User: The target is a bacterial NADH:ubiquinone oxidoreductase intermediate-associated protein 30 domain-containing protein.

Target sequence: MINITEDMRRQYKLLFDFSLPSEEKRWETMTDEVMGGVSQSQMLITSNKTAIFHGEVSLENYGGFASIRTRPQEYQLDDFAGISLRVKGDGKKYRLRLRTDDEFEGVAYQAGFTTRSEKWIIVNLPFNEFIPVFRGRVVSEAPKLEAGHIRRIGFMIADKQAGPFALEIEWVKAYTENDS

Starting minibinder: DDEYDEEQYKRYKKKLEELDKLYEEFKEEVKDPNDKYKNKELKDKASWLEEYLDKAWDALDSFGR

Structure prediction before any mutation:
């Protein structure tokens, strides 16, 4: 019997280098402020080579979200099966959001994950489990997510989770399927 | 919560619908099949607004109806 583990066959590609303080400049914040919301968020690179997405969500004025996203870039993920994250959170729920080549005309593809307060966890988010959404609605007829077309990666907190939030991220990697 | 100010919710939703309409008009003006997004700044703003609208609607939906 061949004893091959998933770890021995799965390959990983690091997507962001949080050892570089300049990584902060590749992320932009977006909150609910355009329509009068007062949520706040920020992305910082720590001295421990992690990133922290943190701030405060307010439900005032029908706000209720905070987010960050990368500037557009090529990730070359054609042969990858999903995104893996190592995160330490606050027990709140977060979403990983992906956008493809046509950033202003397409759907977003998102997957949610729940964190544990003050505990590092590894979250695996297969591309085929990302949900296509448009204007807050699931778009079941949307094109299948094509990993090679991903150009923006972002994090979001919403779901009426008011108050301070913090998501510390040690790494974000794309992974391959083990033997298929 | 269930009986949270429904009139304020409706007013906010209407404002989002108006913003959607303005954005679609803007997008059509700056988007050209021949790729006439000649100003990178305008393309970046359109992309930003598209994402903002997605998130704002998503957050509003979490309030329920």
């Amino acid at each position: 019997m061949i004893n091959i583990t998933e770890d021995m066959r799965r390959q990983y590609k690091l997507l962001f280098d949080f050892s570089l303080p300049s990584e902060e400049k590749r992320w932009e914040t977006m909150t609910d402020e355009v329509m009068g919301g007062v949520s706040q968020s920020q992305m910082l690179i720590t001295s421990n080579k992690t990133a922290i997405f943190h701030g405060e969500v307010s439900l005032e004025n029908y706000g209720g979200f905070a987010s960050i996203r990368t500037r557009p870039q090529e990730y070359q993920l054609d042969d990858f099966a999903g995104i893996s994250l190592r995160v330490k959170g606050d027990g709140k729920k977060y979403r990983l959001r992906l956008r493809t080549d046509d950033e202003f005309e397409g759907v977003a593809y998102q997957a949610g994950f729940t964190t544990r307060s003050e505990k590092w966890i590894i979250v695996n988010l297969p591309f085929n489990e990302f949900i296509p959404v448009f204007r807050g609605r699931v778009v079941s007829e949307a094109p299948k997510l094509e990993a090679g077309h991903i150009r923006r990666i972002g994090f979001m907190i919403a779901d009426k989770q008011a108050g301070p939030f913090a998501l510390e991220i040690e790494w974000v990697k794309a992974y391959t399927e083990n033997d298929s | 919560d269930d009986e949270y100010d429904e009139e304020q919710y409706k007013r906010y939703k209407k404002k989002l619908e108006e913003l959607d309409k303005l954005y679609e008009e803007f997008k059509e003006e700056v988007k050209d099949p021949n790729d006439k997004y000649k100003n990178k700044e305008l393309k970046d703003k359109a992309s930003w607004l598209e994402e903002y609208l997605d998130k704002a609607w998503d957050a509003l939906d979490s309030f329920g109806r």

Reply: All structures and binding effects here are computed predictions, so experiments might show something different.

User: What does L16Y/K27E/A56K do to the binder?

Reply: It ranks far worse, with no reliable pose. In the parent sequence, Leu16 rests against the target's Met35, while Lys27 and Ala56 graze its Phe104 and Phe65. Larger side chains at 16 and 56 might crowd these hydrophobic spots.

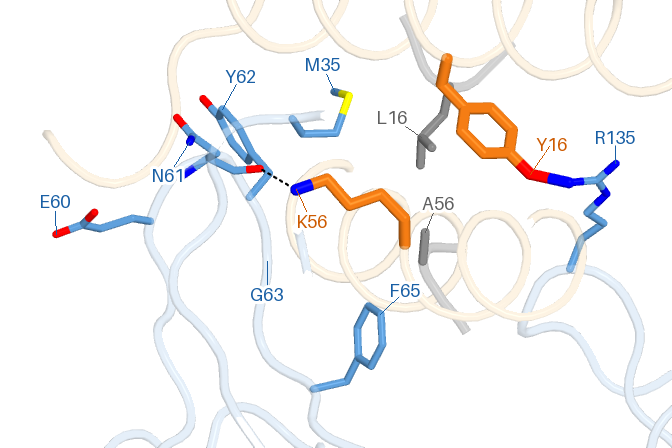
A56K and L16Y near the target's Met35 and Phe65, with old side chains gray, new ones orange and target residues blue. Throughout, dashed lines are the polar contacts of just the one model drawn; some don't hold up in repeat predictions, and the text doesn't count them.

User: And Y9I/S47I/E51W?

Reply: This mutant is predicted to bind far worse and cannot be placed confidently. Ser47 normally hydrogen-bonds to the target's Arg152, and Glu51 pairs with its Arg69, Arg97 and Arg99. Hydrophobic replacements probably suit this positive patch poorly.

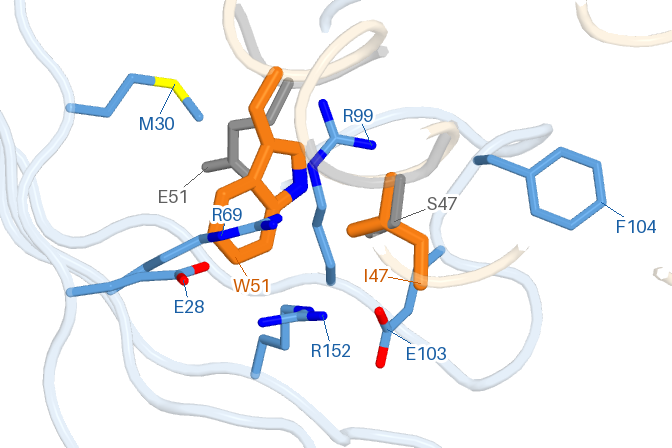
E51W and S47I laid onto the earlier pose, near the target's Arg69, Arg99 and Arg152.

User: How about Y12W/K31M/D54W?

Reply: The modelled interface deteriorates, and the pose changes. Asp54's salt bridges to the target's Arg97, Arg99 and Arg135 give way to tryptophan packing around its Arg99 and Phe104, plausibly a poor exchange. Trp12 also loses the tyrosine's contact with target Tyr62.

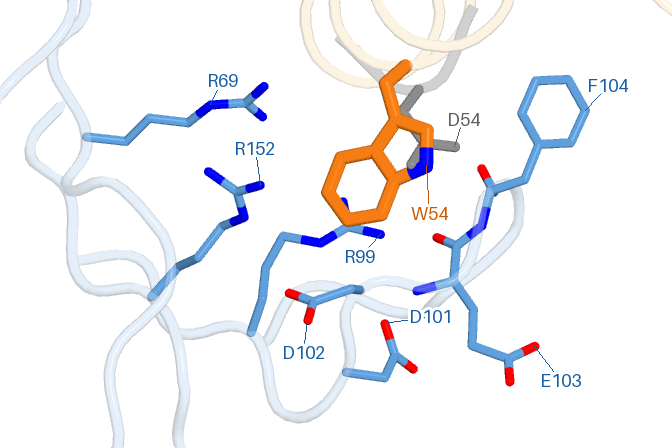
D54W near the target's Arg99, Glu103 and Phe104, with the old binder laid onto the new pose.

User: What happens with K15R?

Reply: It ranks better and joins the parent sequence. Both side chains lie against the target's Met35, so the local contacts don't explain why. Elsewhere, the binder's Ser47 gains a hydrogen bond to target Arg69.

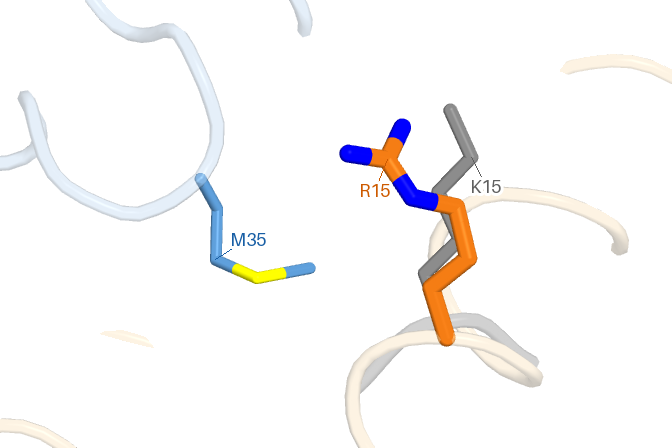
K15R beside the target's Met35.

User: Next, Y9K/D44E/W48F?

Reply: The combination is predicted to diminish binding. Lys9 loses the tyrosine's packing on target Tyr62, and Glu44 lacks the aspartate's salt bridge to target Arg152. Phe48 still covers the target's Met30 and Val34, making it a less obvious cause.

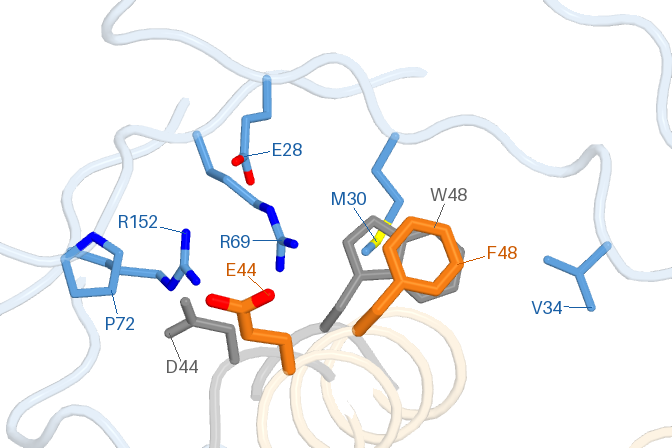
W48F and D44E near the target's Met30, Val34 and Arg152.

User: What about W57S alone?

Reply: It is predicted to be harmful. Trp57 lies against the target's Arg135, whereas serine only brushes it, and the binder sits differently. The broad ring may help hold the orientation.

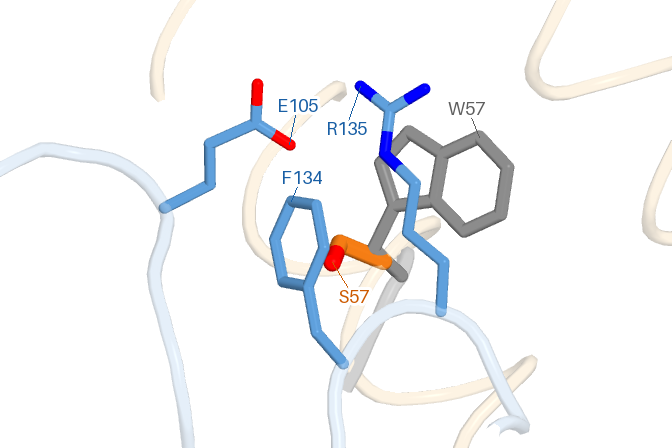
W57S near the target's Phe134 and Arg135, with the old binder laid onto the new pose.

User: How does D44E/S62Q/F63H fare?

Reply: The modelled interface improves, and all three mutations carry forward. Gln62 reaches further than serine, adding hydrogen bonds to the target's Asp159 and Lys160. His63 retains packing on target Leu59 and Tyr62 while bonding to the Gly63 backbone. Here Glu44 keeps the bridge to target Arg152. The added hydrogen bonds may help, though no mutation is isolated.

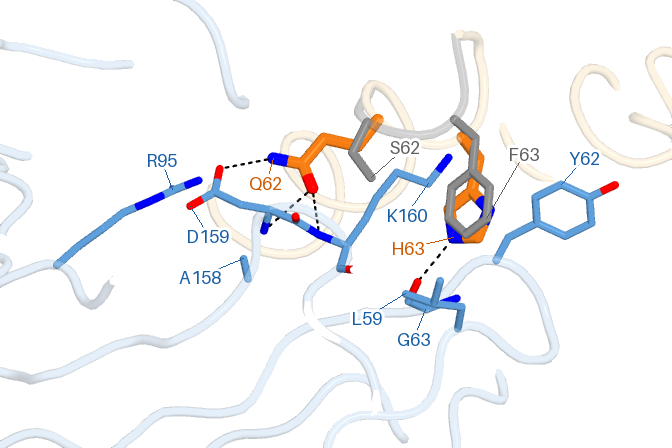
F63H and S62Q near the target's Leu59, Gly63, Asp159 and Lys160.

User: And E44R/E50F/L53H?

Reply: This ranks far worse. The salt bridges from Glu44 to target Arg152 and from Glu50 to target Arg135 disappear, and His53 scarcely reaches Arg135, where leucine packs. Phe50 settles against the target's Phe104 and Phe134, but that apparently cannot replace charge pairing.

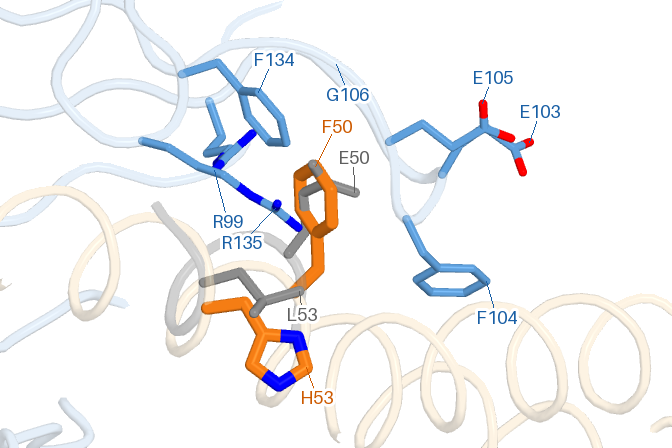
E50F and L53H near the target's Phe104, Phe134 and Arg135.

User: What does Q8Y/E50V/K55R do?

Reply: It is predicted to diminish binding sharply. Tyr8 and Arg55 keep their predecessors' contacts, but Val50 cannot form a salt bridge with target Arg135. Losing the acid at 50 is again a suspect.

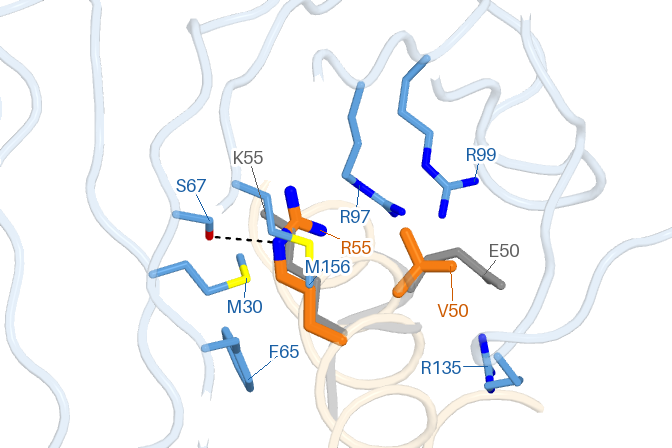
K55R and E50V near the target's Phe65, Arg97 and Arg135.

User: And the single mutation E51Q?

Reply: The mutant is predicted to bind far worse. Glutamine still touches the target's Met30 and hydrogen-bonds to its Arg69, but the salt bridges to its Arg97 and Arg99 vanish. Since the shape hardly changes, the negative charge is very likely what matters.

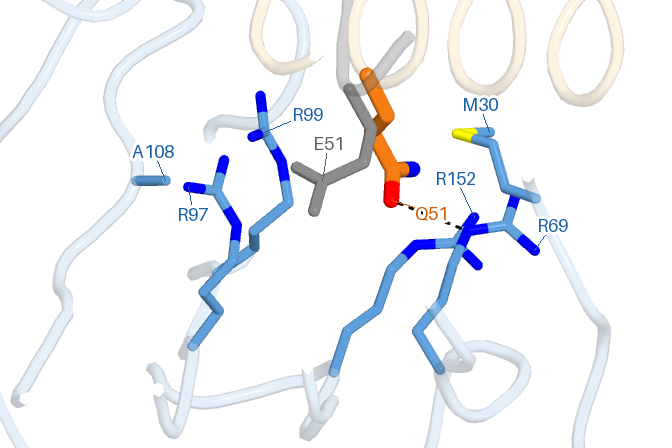
E51Q among the target's Met30, Arg69, Arg97 and Arg99.

User: How about Y12W/Y52I/D61I?

Reply: Together they are predicted to be harmless, though no better, so the parent sequence stays. Ile52 keeps the tyrosine's packing on the target's Met30, Val34 and Phe65 but loses Met35. Trp12 picks up that methionine and Ile61 meets target Gly136, perhaps compensating.

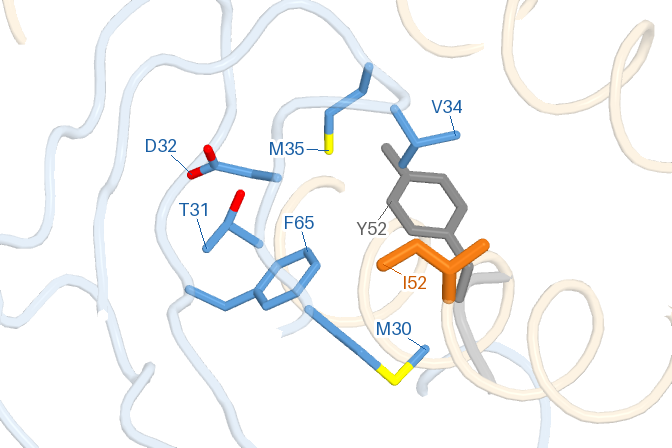
Y52I near the target's Met30, Val34, Met35 and Phe65.

User: What comes of D5Q/K55F/Q62R?

Reply: It ranks about the same and is not kept. Phe55 fills lysine's place by the target's Phe65 and Met156, losing a hydrogen bond to its Ser67 but also a like charge beside its Arg97. Arg62 pairs with target Asp159 yet approaches the positive Arg95. These trades may cancel.

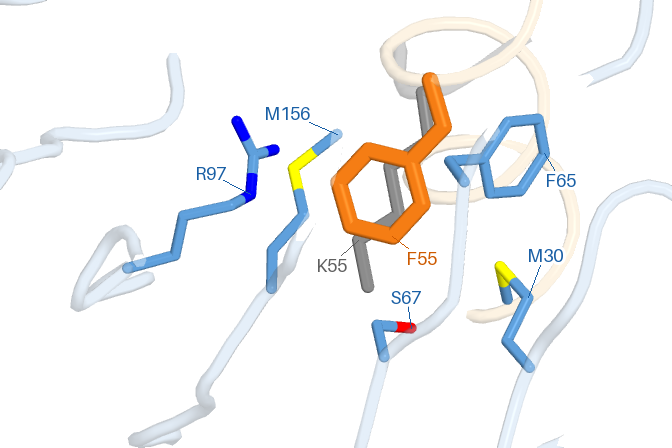
K55F near the target's Phe65, Ser67, Arg97 and Met156.

User: And D5T/Y37F/K55V?

Reply: The modelled interface deteriorates. Val55 still touches the target's Phe65 and Met156 but no longer reaches its Ser67. Thr5 loses a backbone hydrogen bond to target Tyr62, and Phe37 lacks the tyrosine's packing on target Phe104. Several small losses may add up.

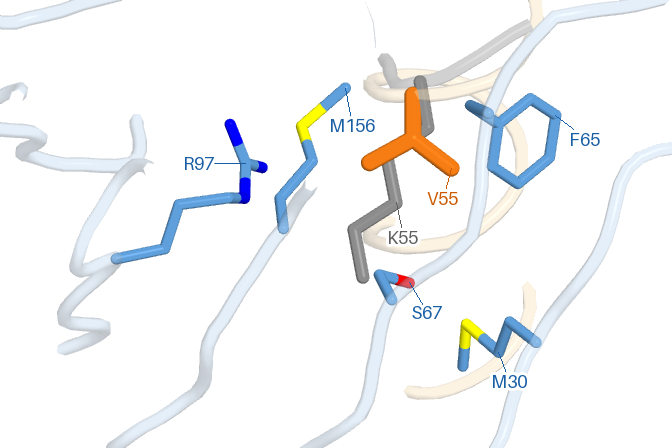
K55V near the target's Phe65, Ser67 and Met156.

User: What about L19F/W48F/A59I?

Reply: These are predicted to boost binding, and they enter the parent sequence. Phe19 reaches the target's Val34 and Met35, where Leu19 has no steady contact. Ile59 extends alanine's contact with target Gly64 to Gly63 and Phe65, while Phe48 stays on target Met30. Fuller hydrophobic coverage is a plausible reason, though the credit is shared.

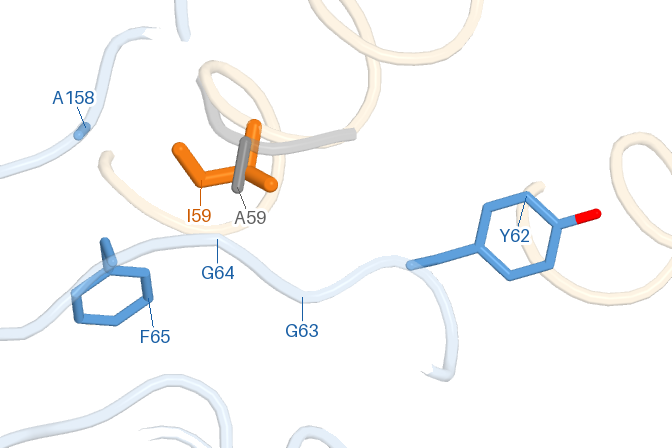
A59I against the target's Gly63, Gly64 and Phe65.

User: How does Q8D/Y12W/W57S do?

Reply: It ranks far worse, and no dependable pose emerges. In the parent sequence, Gln8 and Tyr12 lean on target Tyr62, and Trp57 on target Arg135. W57S is already unfavorable alone, and altering the Tyr62 contacts may compound that.

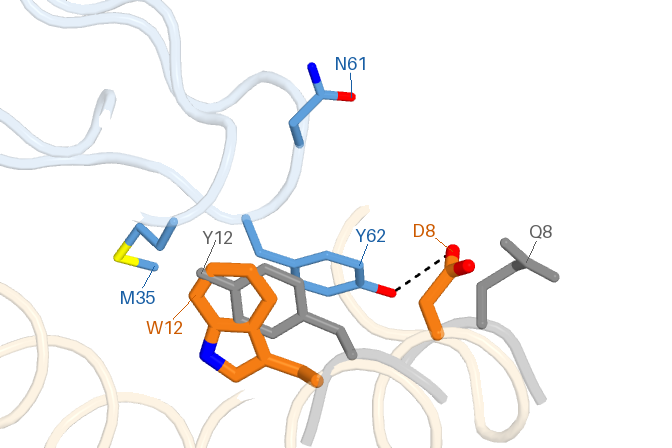
Y12W and Q8D near the target's Met35, Asn61 and Tyr62.

User: And F48L/K55M/D58L?

Reply: This mutant is predicted to bind worse. Leu58 gives up the aspartate's salt bridge to target Arg95, Met55 cannot keep lysine's hydrogen bond to target Ser67, and Leu48 holds target Met30 but loses Glu28. The missing polar contacts may be responsible.

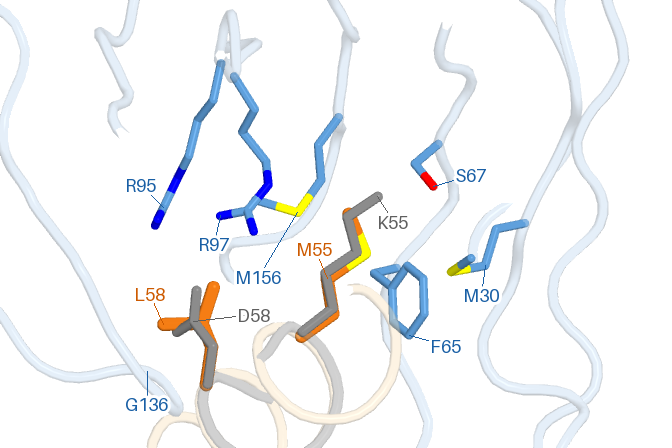
K55M and D58L near the target's Ser67, Arg95 and Met156.

User: Which design is best overall?

Reply: The one carrying K15R/L19F/D44E/W48F/A59I/S62Q/F63H, which ranks far better than the start and has a confidently predicted interface.

Final sequence: DDEYDEEQYKRYKKRLEEFDKLYEEFKEEVKDPNDKYKNKELKEKASFLEEYLDKAWDILDQHGR

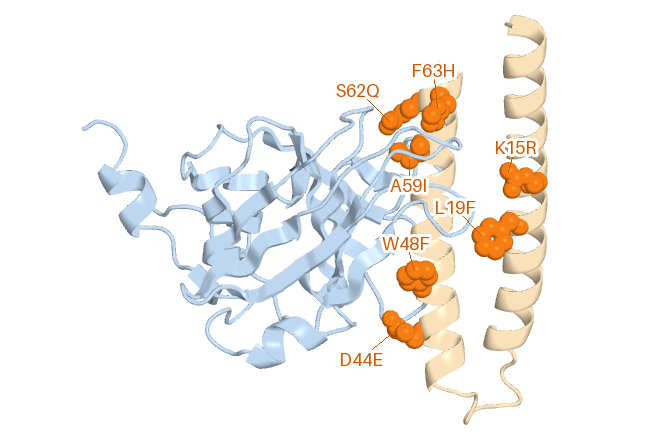
The final complex, with the target pale blue, the binder pale orange and side chains that differ from the start as orange spheres.

User: What does this target want from a binder?

Reply: The predictions favor an acidic face on the binder's second helix. Glu51, facing the target's Arg97 and Arg99, has the clearest support. Asp54 meets the same arginines and, like Glu50, target Arg135, while Glu44 and Asp58 pair with target Arg152 and Arg95.

They also favor hydrophobic side chains at binder positions 12, 16, 19, 48, 52 and 59, covering the target's Met30, Val34, Met35, Tyr62 and Phe65, and arginine over lysine at 15. The best design adds hydrogen bonds from Ser47, Gln62 and His63. Position 55 appears to accept lysine or phenylalanine, although it never changes alone.

Avoid neutralizing Glu51 or shrinking Trp57 to serine, each predicted to be harmful by itself. Replacing the other acids with hydrophobic or positive residues also looks unfavorable, though that evidence comes only from combined mutations.